Designing a Minibinder for a DUF6285 Domain-Containing Protein

How does a small helical protein hold on to a surface where greasy side chains sit among charged and polar ones? It must cover the former without leaving the latter buried and unpaired. That is the problem posed by this largely helical site on a DUF6285 domain-containing protein from Gammaproteobacteria. All structures and outcomes here are computed, and no affinity has been measured.

Target: MYSAPPHAQEMISALSRFIRNDVIPQLQPYQQFQSKVAINLLEILRREFHSRGEISERQRQRLQRILDSEVDDLAQLNSQLLDKLRGGDVTCTDMLVKRHIQQSLEENLSISNPRWLEPY

Starting 89-residue minibinder: GSLLEKAAEKYAQRNVELIILLEIDSDDFKEIADFFEKRLDKFIKKAKKSGDKEAAEFYKKKRKAFKEARKNGDNEKAAKIYAIFIVII

Predicted structure:
Amino acid sequence: MYSAPPHAQEMISALSRFIRNDVIPQLQPYQQFQSKVAINLLEILRREFHSRGEISERQRQRLQRILDSEVDDLAQLNSQLLDKLRGGDVTCTDMLVKRHIQQSLEENLSISNPRWLEPY
Amino acid sequence: GSLLEKAAEKYAQRNVELIILLEIDSDDFKEIADFFEKRLDKFIKKAKKSGDKEAAEFYKKKRKAFKEARKNGDNEKAAKIYAIFIVII
Repeated sequence: MYSAPPHAQEMISALSRFIRNDVIPQLQPYQQFQSKVAINLLEILRREFHSRGEISERQRQRLQRILDSEVDDLAQLNSQLLDKLRGGDVTCTDMLVKRHIQQSLEENLSISNPRWLEPY
Repeated sequence: GSLLEKAAEKYAQRNVELIILLEIDSDDFKEIADFFEKRLDKFIKKAKKSGDKEAAEFYKKKRKAFKEARKNGDNEKAAKIYAIFIVII
């Protein structure tokens, strides 16, 4: 993942606060809901800039190990794992595969919605 | 949906692919799906408490669709609903 400009996260935070504090109170309920979706997308983008590069590298390294592959493209690695699982060449009871799937779900949640990781 | 909801759906595709990987191991998928339903109930309660009727209605529709997809054994549809909800809330 390409690194964001130094102030991108600050600008995204300022936009989120403006929408939440100054815009949403002025809107009808439908527009309030849509604006909250916009804030969520901005926060996802902020976390992408902050964390995606490191997360993708960890996911790539785990998949390369599991698949014994030198492929660098994470999307191709994910497709290869799925094909092998569907074809029976690799099984989900393999502890490396199971651990990788669980770690990847948590890593992706940390970007898409970290509140989902909070204790129940 | 709106253009913002469509953007959220497009972003959610990465989570859908990973959740589909879990459909091959039904025990792990069931655990994640059960956890998701419990979290949906929490978000519905929170939206009702805050008076956010649009959010509460949206969450209830997603809960109903998710439960129906599970009942029908449609794990891909359930995974899509999960992934989209995660991005929108």

Each variant is made from the incumbent, the best design so far, and compared with it. Mutations are always in the binder.

1. Q: Should I expect Asp25Gln + Val87Ala to boost binding? A: No, expect a steep decline. In the incumbent, Val87 rests against the target's Ile44, while Asp25 only grazes target Cys92. Alanine offers less nonpolar surface, which may matter, but the variant cannot be placed reliably on the target, so the cause stays open.

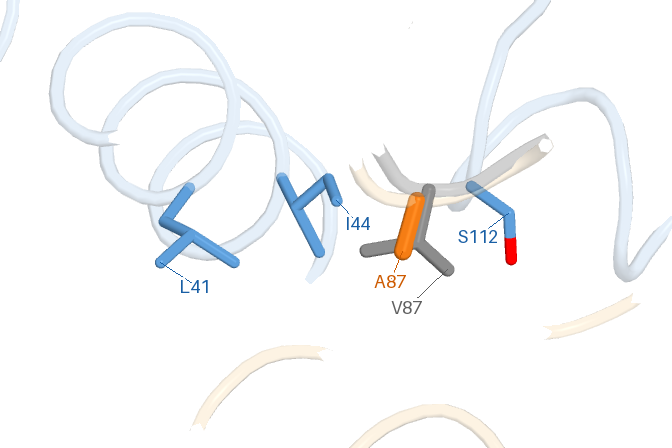
Val87Ala near target Leu41, Ile44 and Ser112, with the old side chain gray, the new one orange and target residues blue. Each close-up shows one of several predicted models, with close polar atoms joined by dashes; the discussion ignores those that don't recur across predictions.

2. Q: Does Arg14Leu + Leu18Lys + Glu23Met + Arg39Ile reduce predicted affinity? A: Yes, greatly. Leu18 had lain against target Ser104 and Leu105, and Arg39 had covered target Trp116 while hydrogen-bonding to the backbone of Arg115. Arg14 sat near the like-charged target Arg52, and Glu23 had no lasting partner. Charging a nonpolar contact or removing a hydrogen-bond donor could be costly, but again no trustworthy pose emerges.

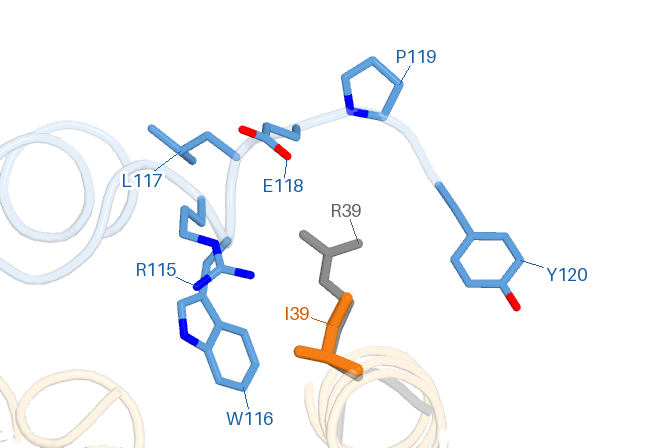
Arg39Ile beside target residues Arg115 through Tyr120.

3. Q: Is Glu5Met + Phe35Asp + Asp52Glu + Ile89Ala predicted to strengthen or weaken binding? A: To strengthen it, and this variant becomes the incumbent. Glu52 keeps the salt bridge to target Lys36 with a longer reach, and Asp35, like the phenylalanine before it, only brushes target Trp116. Met5 gives up a hydrogen bond to target Gln34. Ala89 keeps its backbone bond to target Arg115 but loses contact with Asn40 and Trp116. These mostly lost contacts do not explain the gain.

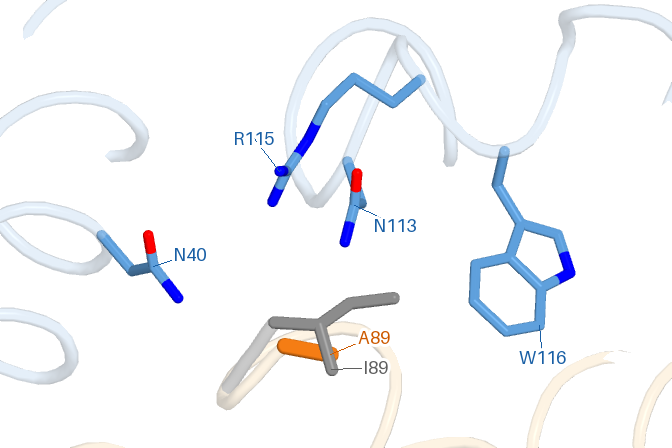
Ile89Ala with target Asn40, Asn113, Arg115 and Trp116.

4. Q: Would Tyr11Phe + Arg39Glu outcompete the incumbent? A: No, it is predicted to lose badly. Phe11 still meets target Ile44 and now Ser112, but lacks the hydroxyl that bonded to Glu48. Glu39 stays against target Trp116 while losing Tyr120 and arginine's hydrogen bond to the Glu118 backbone. Either lost bond could contribute.

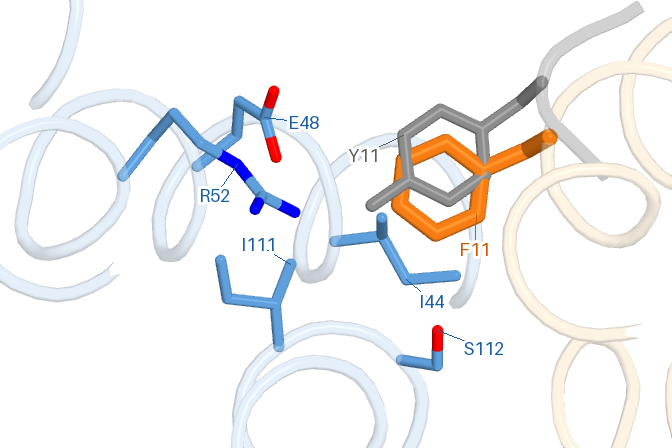
Tyr11Phe among target Ile44, Glu48, Arg52, Ile111 and Ser112.

5. Q: Is Ile20Arg + Arg39Met + Glu52Lys + Glu54Asp going to bind worse? A: Yes, worse, by prediction. Met39 retains target Trp116 but neither Tyr120 nor the backbone bond. Lys52 cannot pair with target Lys36, which shares its charge. The shorter Asp54 leaves target Pro29, Tyr30 and Phe33, and binder Ala55 also loses Phe33. Arg20 gives up a faint contact with target Leu82. The losses are too scattered to blame on one mutation.

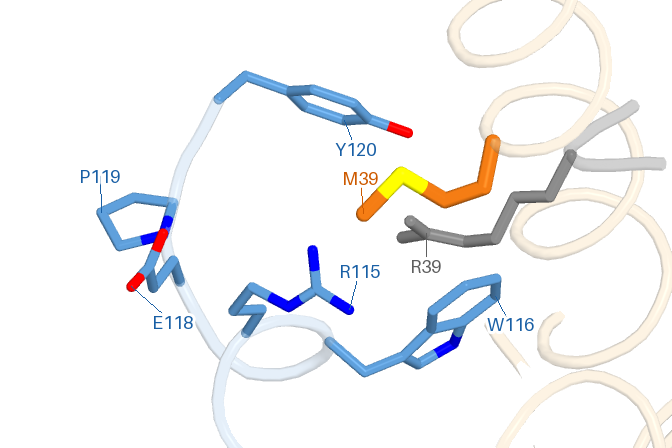
Arg39Met beside target Arg115, Trp116, Glu118, Pro119 and Tyr120.

6. Q: Does Ala7Val + Arg14Phe + Leu21Glu + Asp28Arg hurt or help predicted binding? A: Neither, so the incumbent stays. Val7 makes firmer contact with target Leu41. Phe14 trades a salt bridge with target Glu48 for contact with Arg52, removing a clash of like charges. Glu21 keeps target Leu82 but loses Leu85 and Ile101, and Arg28 swaps the salt bridge with target Lys98 for a hydrogen bond to Gln102. Gains and losses may cancel.

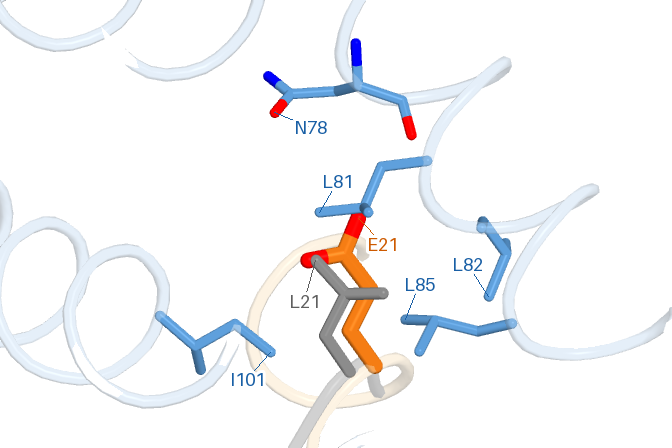
Leu21Glu with target Asn78, Leu81, Leu82, Leu85 and Ile101.

7. Q: Should I expect Phe43His + Glu54Pro to boost binding? A: Yes, a boost is likely, and both mutations are carried forward. Pro54 meets the same target Pro29, Tyr30 and Phe33 as the glutamate did. Its uncharged ring plausibly suits these rings better, and proline often fits well at the start of a helix, where this one sits. His43 has less contact with target Trp116 than phenylalanine had. Neither mutation is tested alone.

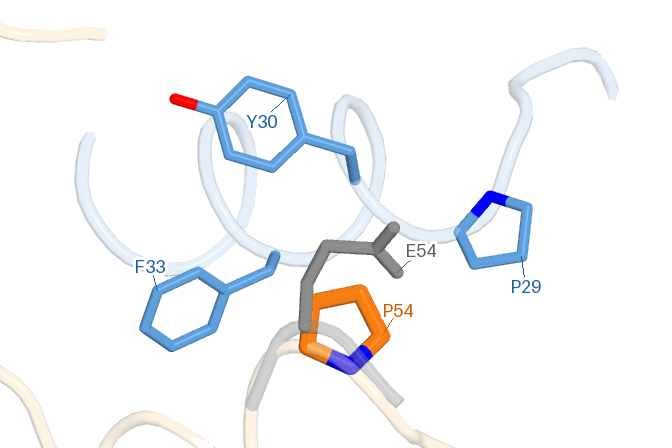
Glu54Pro against target Pro29, Tyr30 and Phe33.

8. Q: Does Ala8Met + Ile19Val + Ile24Val + Lys42Pro reduce predicted affinity? A: No, it stays about level, and the incumbent remains. Met8 reaches target Val37 and Leu41, and Val19 moves from the edge of target Leu105 onto Leu82. Val24 keeps target Cys92 but loses Leu85, while position 42 still just skims target Tyr120. The pose shifts, bringing binder Val16 and Glu17 into contact and breaking Arg14's salt bridge with target Glu48. New contacts here seem merely to replace old ones.

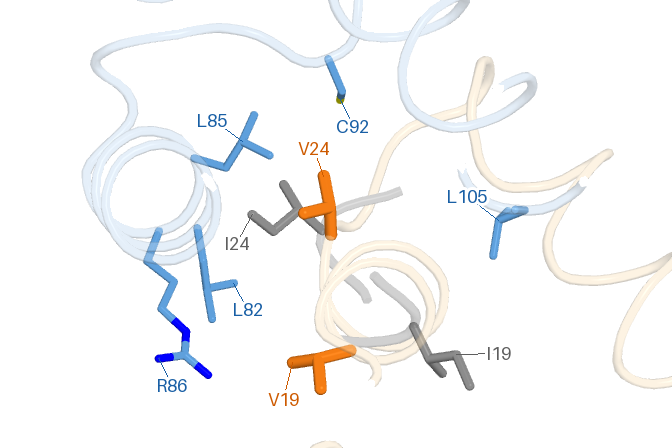
Ile24Val and Ile19Val with target Leu82, Leu85, Arg86, Cys92 and Leu105.

9. Q: Is Arg14Pro + Lys38Glu + Arg39Tyr + Ile86Met predicted to strengthen or weaken binding? A: To weaken it severely. Pro14 loses the salt bridge with target Glu48, and Glu38 leaves target Tyr120. Tyr39 touches target Trp116 but loses Tyr120 and arginine's bonds to the target backbone. Met86 reaches target Leu105, and its backbone bond moves from Asn113 to Ser112. Nearby, binder Val87 loses its backbone bond to target Asn40, suggesting that the binder's end sits differently.

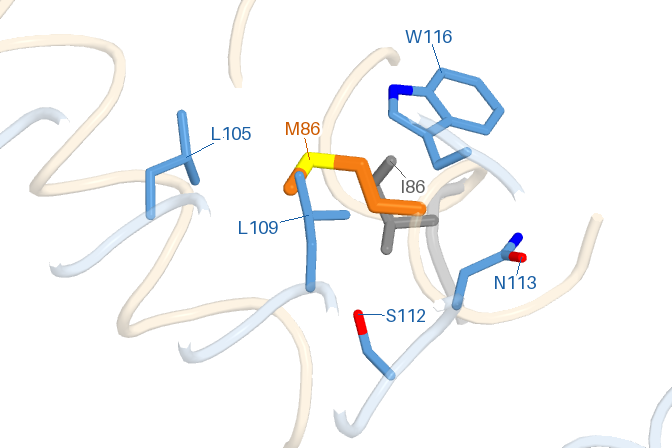
Ile86Met among target Leu105, Leu109, Ser112, Asn113 and Trp116.

10. Q: Would Leu18Asn + Glu52Asp outcompete the incumbent? A: No, it is expected to lose. Leucine sat against target Ser104 and Leu105, whereas the polar Asn18 makes only glancing contacts there, and binder Ile24 slips off target Cys92. Asp52 preserves the salt bridge with target Lys36. Lost nonpolar contact is a plausible cause, although the shorter acid may contribute.

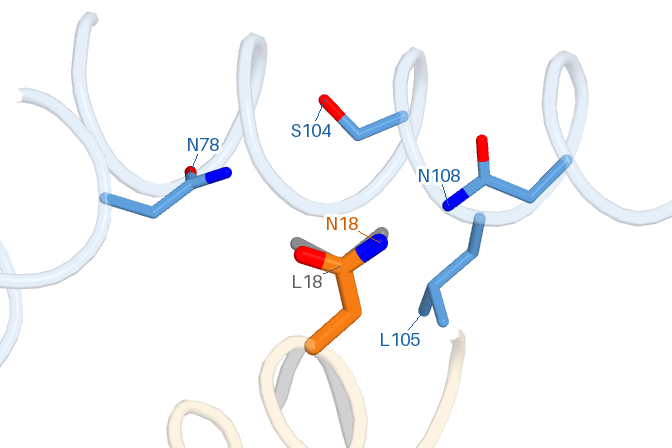
Leu18Asn near target Asn78, Ser104, Leu105 and Asn108.

11. Q: Is Ala8Lys + Leu21Ile + Ile24Thr + Lys38Val going to bind worse? A: Yes, far worse in the prediction. Ile21 keeps target Ile101 but loses Leu82 and Leu85, and Thr24 keeps Cys92 but also leaves Leu85. Lys8 loses a light touch on target Leu41, while Val38 still meets Tyr120. Elsewhere, binder Tyr82 and Ala89 lose hydrogen bonds to target Trp116 and Arg115. Positions 21 and 24 each lost Leu85 in variants that held level, so the damage is probably cumulative.

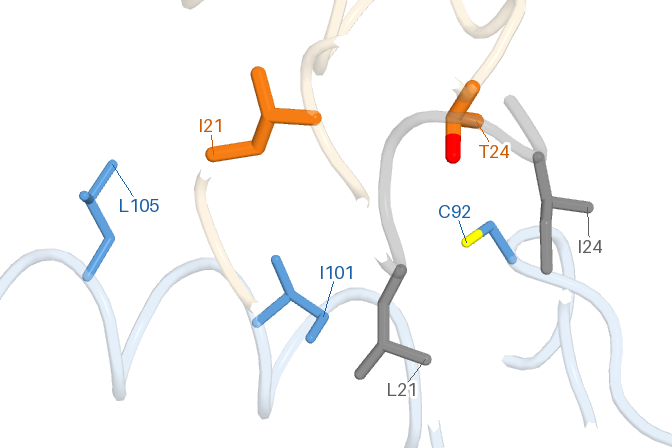
Leu21Ile and Ile24Thr with target Cys92, Ile101 and Leu105, the old binder laid onto the new pose.

12. Q: Does Phe36Leu hurt or help predicted binding? A: It helps, and the variant becomes the incumbent. Phenylalanine leaned on target Trp116, whereas leucine meets Leu105. The binder's second helix changes partners too: Val16 gains target Asn78, and Glu17 gains Ser104 and a hydrogen bond to Asn108, while Leu18, Leu21 and Leu22 each give up contact. This mutation alone earns the credit, perhaps because a smaller side chain lets the helices settle more comfortably.

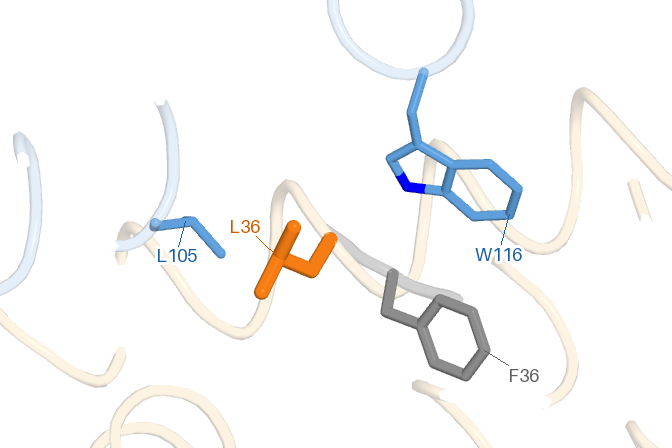
Phe36Leu with target Leu105 and Trp116, the old binder laid onto the new pose.

13. Q: Should I expect Ile86Asn + Val87His to boost binding? A: No, expect a sharp decline. Asn86 remains beside target Leu109 and Trp116, but presents a polar amide to them and loses Ser112. His87 touches target Ile44 and Ser112 but loses the backbone bond to Asn40. Binder Tyr82 and Ala89 lose their hold on target Trp116, and Glu76 its salt bridge with Arg86. Compact, branched nonpolar side chains seem to suit this stretch better.

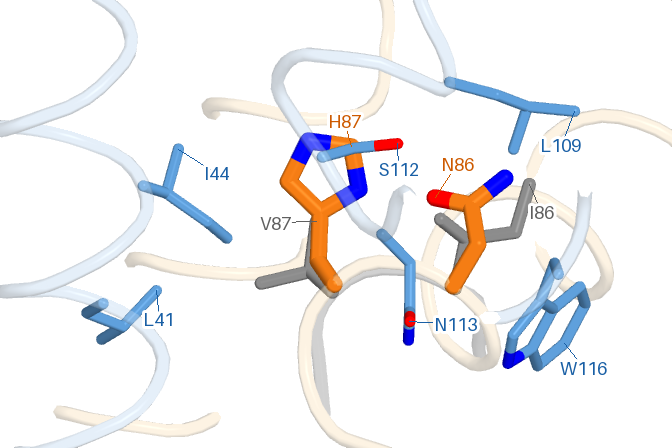
Ile86Asn and Val87His among target Leu41, Ile44, Leu109, Ser112, Asn113 and Trp116.

14. Q: Does Asn15Gln reduce predicted affinity? A: Yes, it does. Asn15 has no lasting target partner in the incumbent, and the longer glutamine reaches target Asn108. However, binder Glu17 loses its bond to that same residue, and the Val16 and Glu17 contacts with target Asn78 and Ser104 go too. Although binder Leu18, Leu21 and Leu36 regain contacts, the extra length seems to disturb a better arrangement.

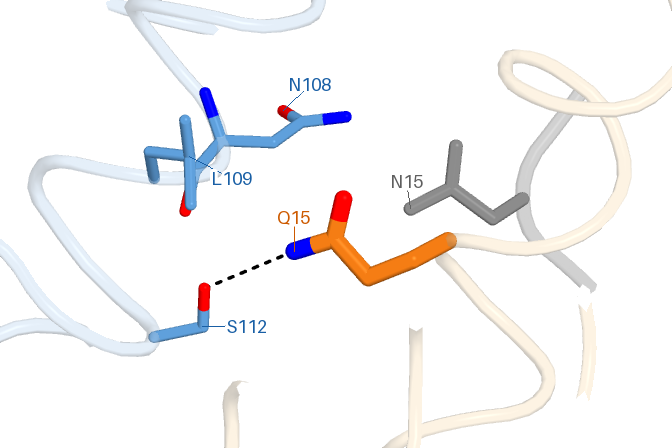
Asn15Gln near target Asn108, Leu109 and Ser112.

15. Q: Is Leu21Phe predicted to strengthen or weaken binding? A: To weaken it. Leucine rests on target Ile101, while phenylalanine finds no stable contact. Binder Leu18 gains target Leu105, but Ile19 and Ile20 come away from target Leu81, Leu82 and Leu85. The ring is probably too bulky here, so added hydrophobicity brings no benefit.

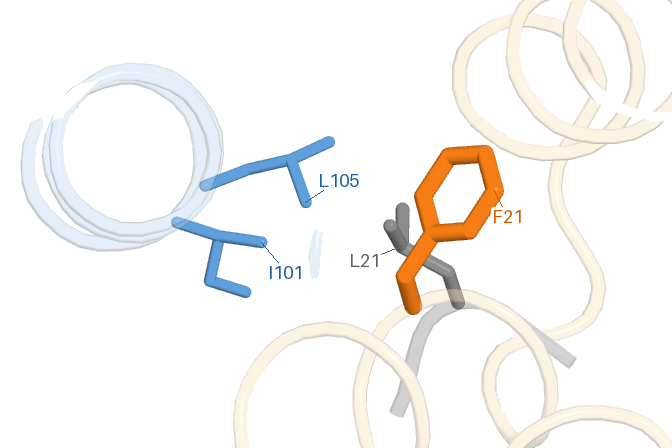
Leu21Phe beside target Ile101 and Leu105.

16. Q: Would Leu4Ile outcompete the incumbent? A: No, it is predicted to lose. Ile4 keeps target Ala38 but exchanges Gln34 for Val37. Some contacts appear elsewhere, while binder Ile19, Ile20 and Glu23 lose target Leu82, Leu85 and Arg86, respectively. Branching closer to the backbone may tilt the binder enough to loosen that distant patch.

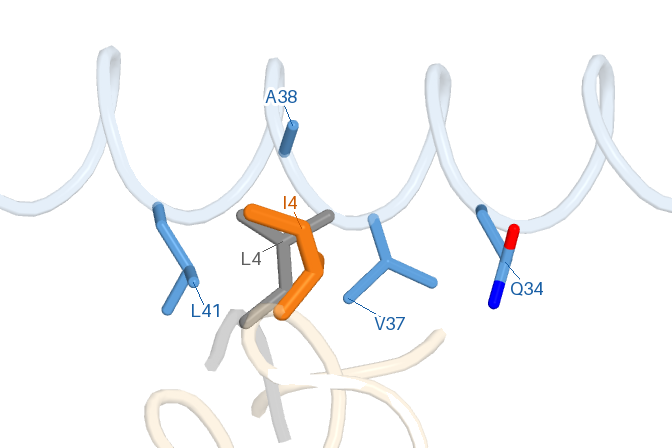
Leu4Ile with target Gln34, Val37, Ala38 and Leu41.

The best design overall is variant 12, which carries Glu5Met + Phe35Asp + Phe36Leu + Phe43His + Asp52Glu + Glu54Pro + Ile89Ala. It is predicted to bind far better than the starting design, with a confidently modelled interface.

Final sequence: GSLLMKAAEKYAQRNVELIILLEIDSDDFKEIADDLEKRLDKHIKKAKKSGEKPAAEFYKKKRKAFKEARKNGDNEKAAKIYAIFIVIA

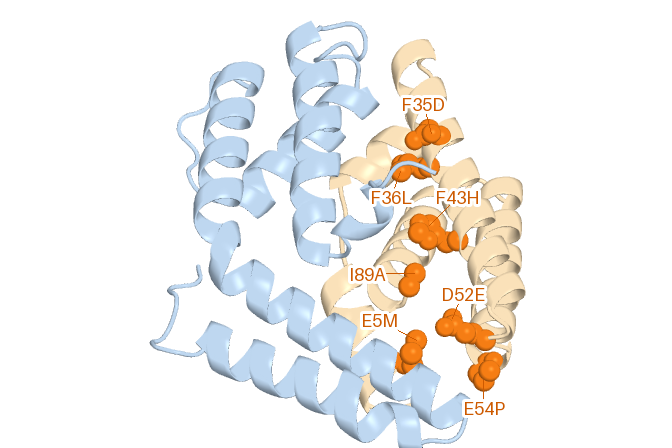
The final complex, with the target pale blue, the binder pale orange and side chains that differ from the start as orange spheres.

What does this target want? The predictions favor nonpolar side chains of the right shape. The clearest evidence comes from single mutations: binder Leu36 at target Leu105 and Leu21 at Ile101 both beat phenylalanine, Leu4 at Gln34 and Ala38 beats isoleucine, and Asn15 beats the longer glutamine. The favored model also lays binder Ile19, Ile20 and Ile24 over target Leu81, Leu82, Leu85 and Cys92, Pro54 on Pro29, Tyr30 and Phe33, Ile86 on Leu109 and Trp116, and Val87 on Ile44.

Around these, the predictions favor well-placed polar groups, though none of the following is tested alone. Binder Arg39 covers target Trp116 and Tyr120 while bonding to the nearby backbone, and every variant that replaces it loses. Binder Tyr11 offers a hydroxyl to target Glu48, and Glu52 offers an acid to Lys36. The predictions disfavor polar residues at binder positions 18, 86 and 87, a positive charge facing target Lys36, and extra bulk that costs neighboring residues their contacts.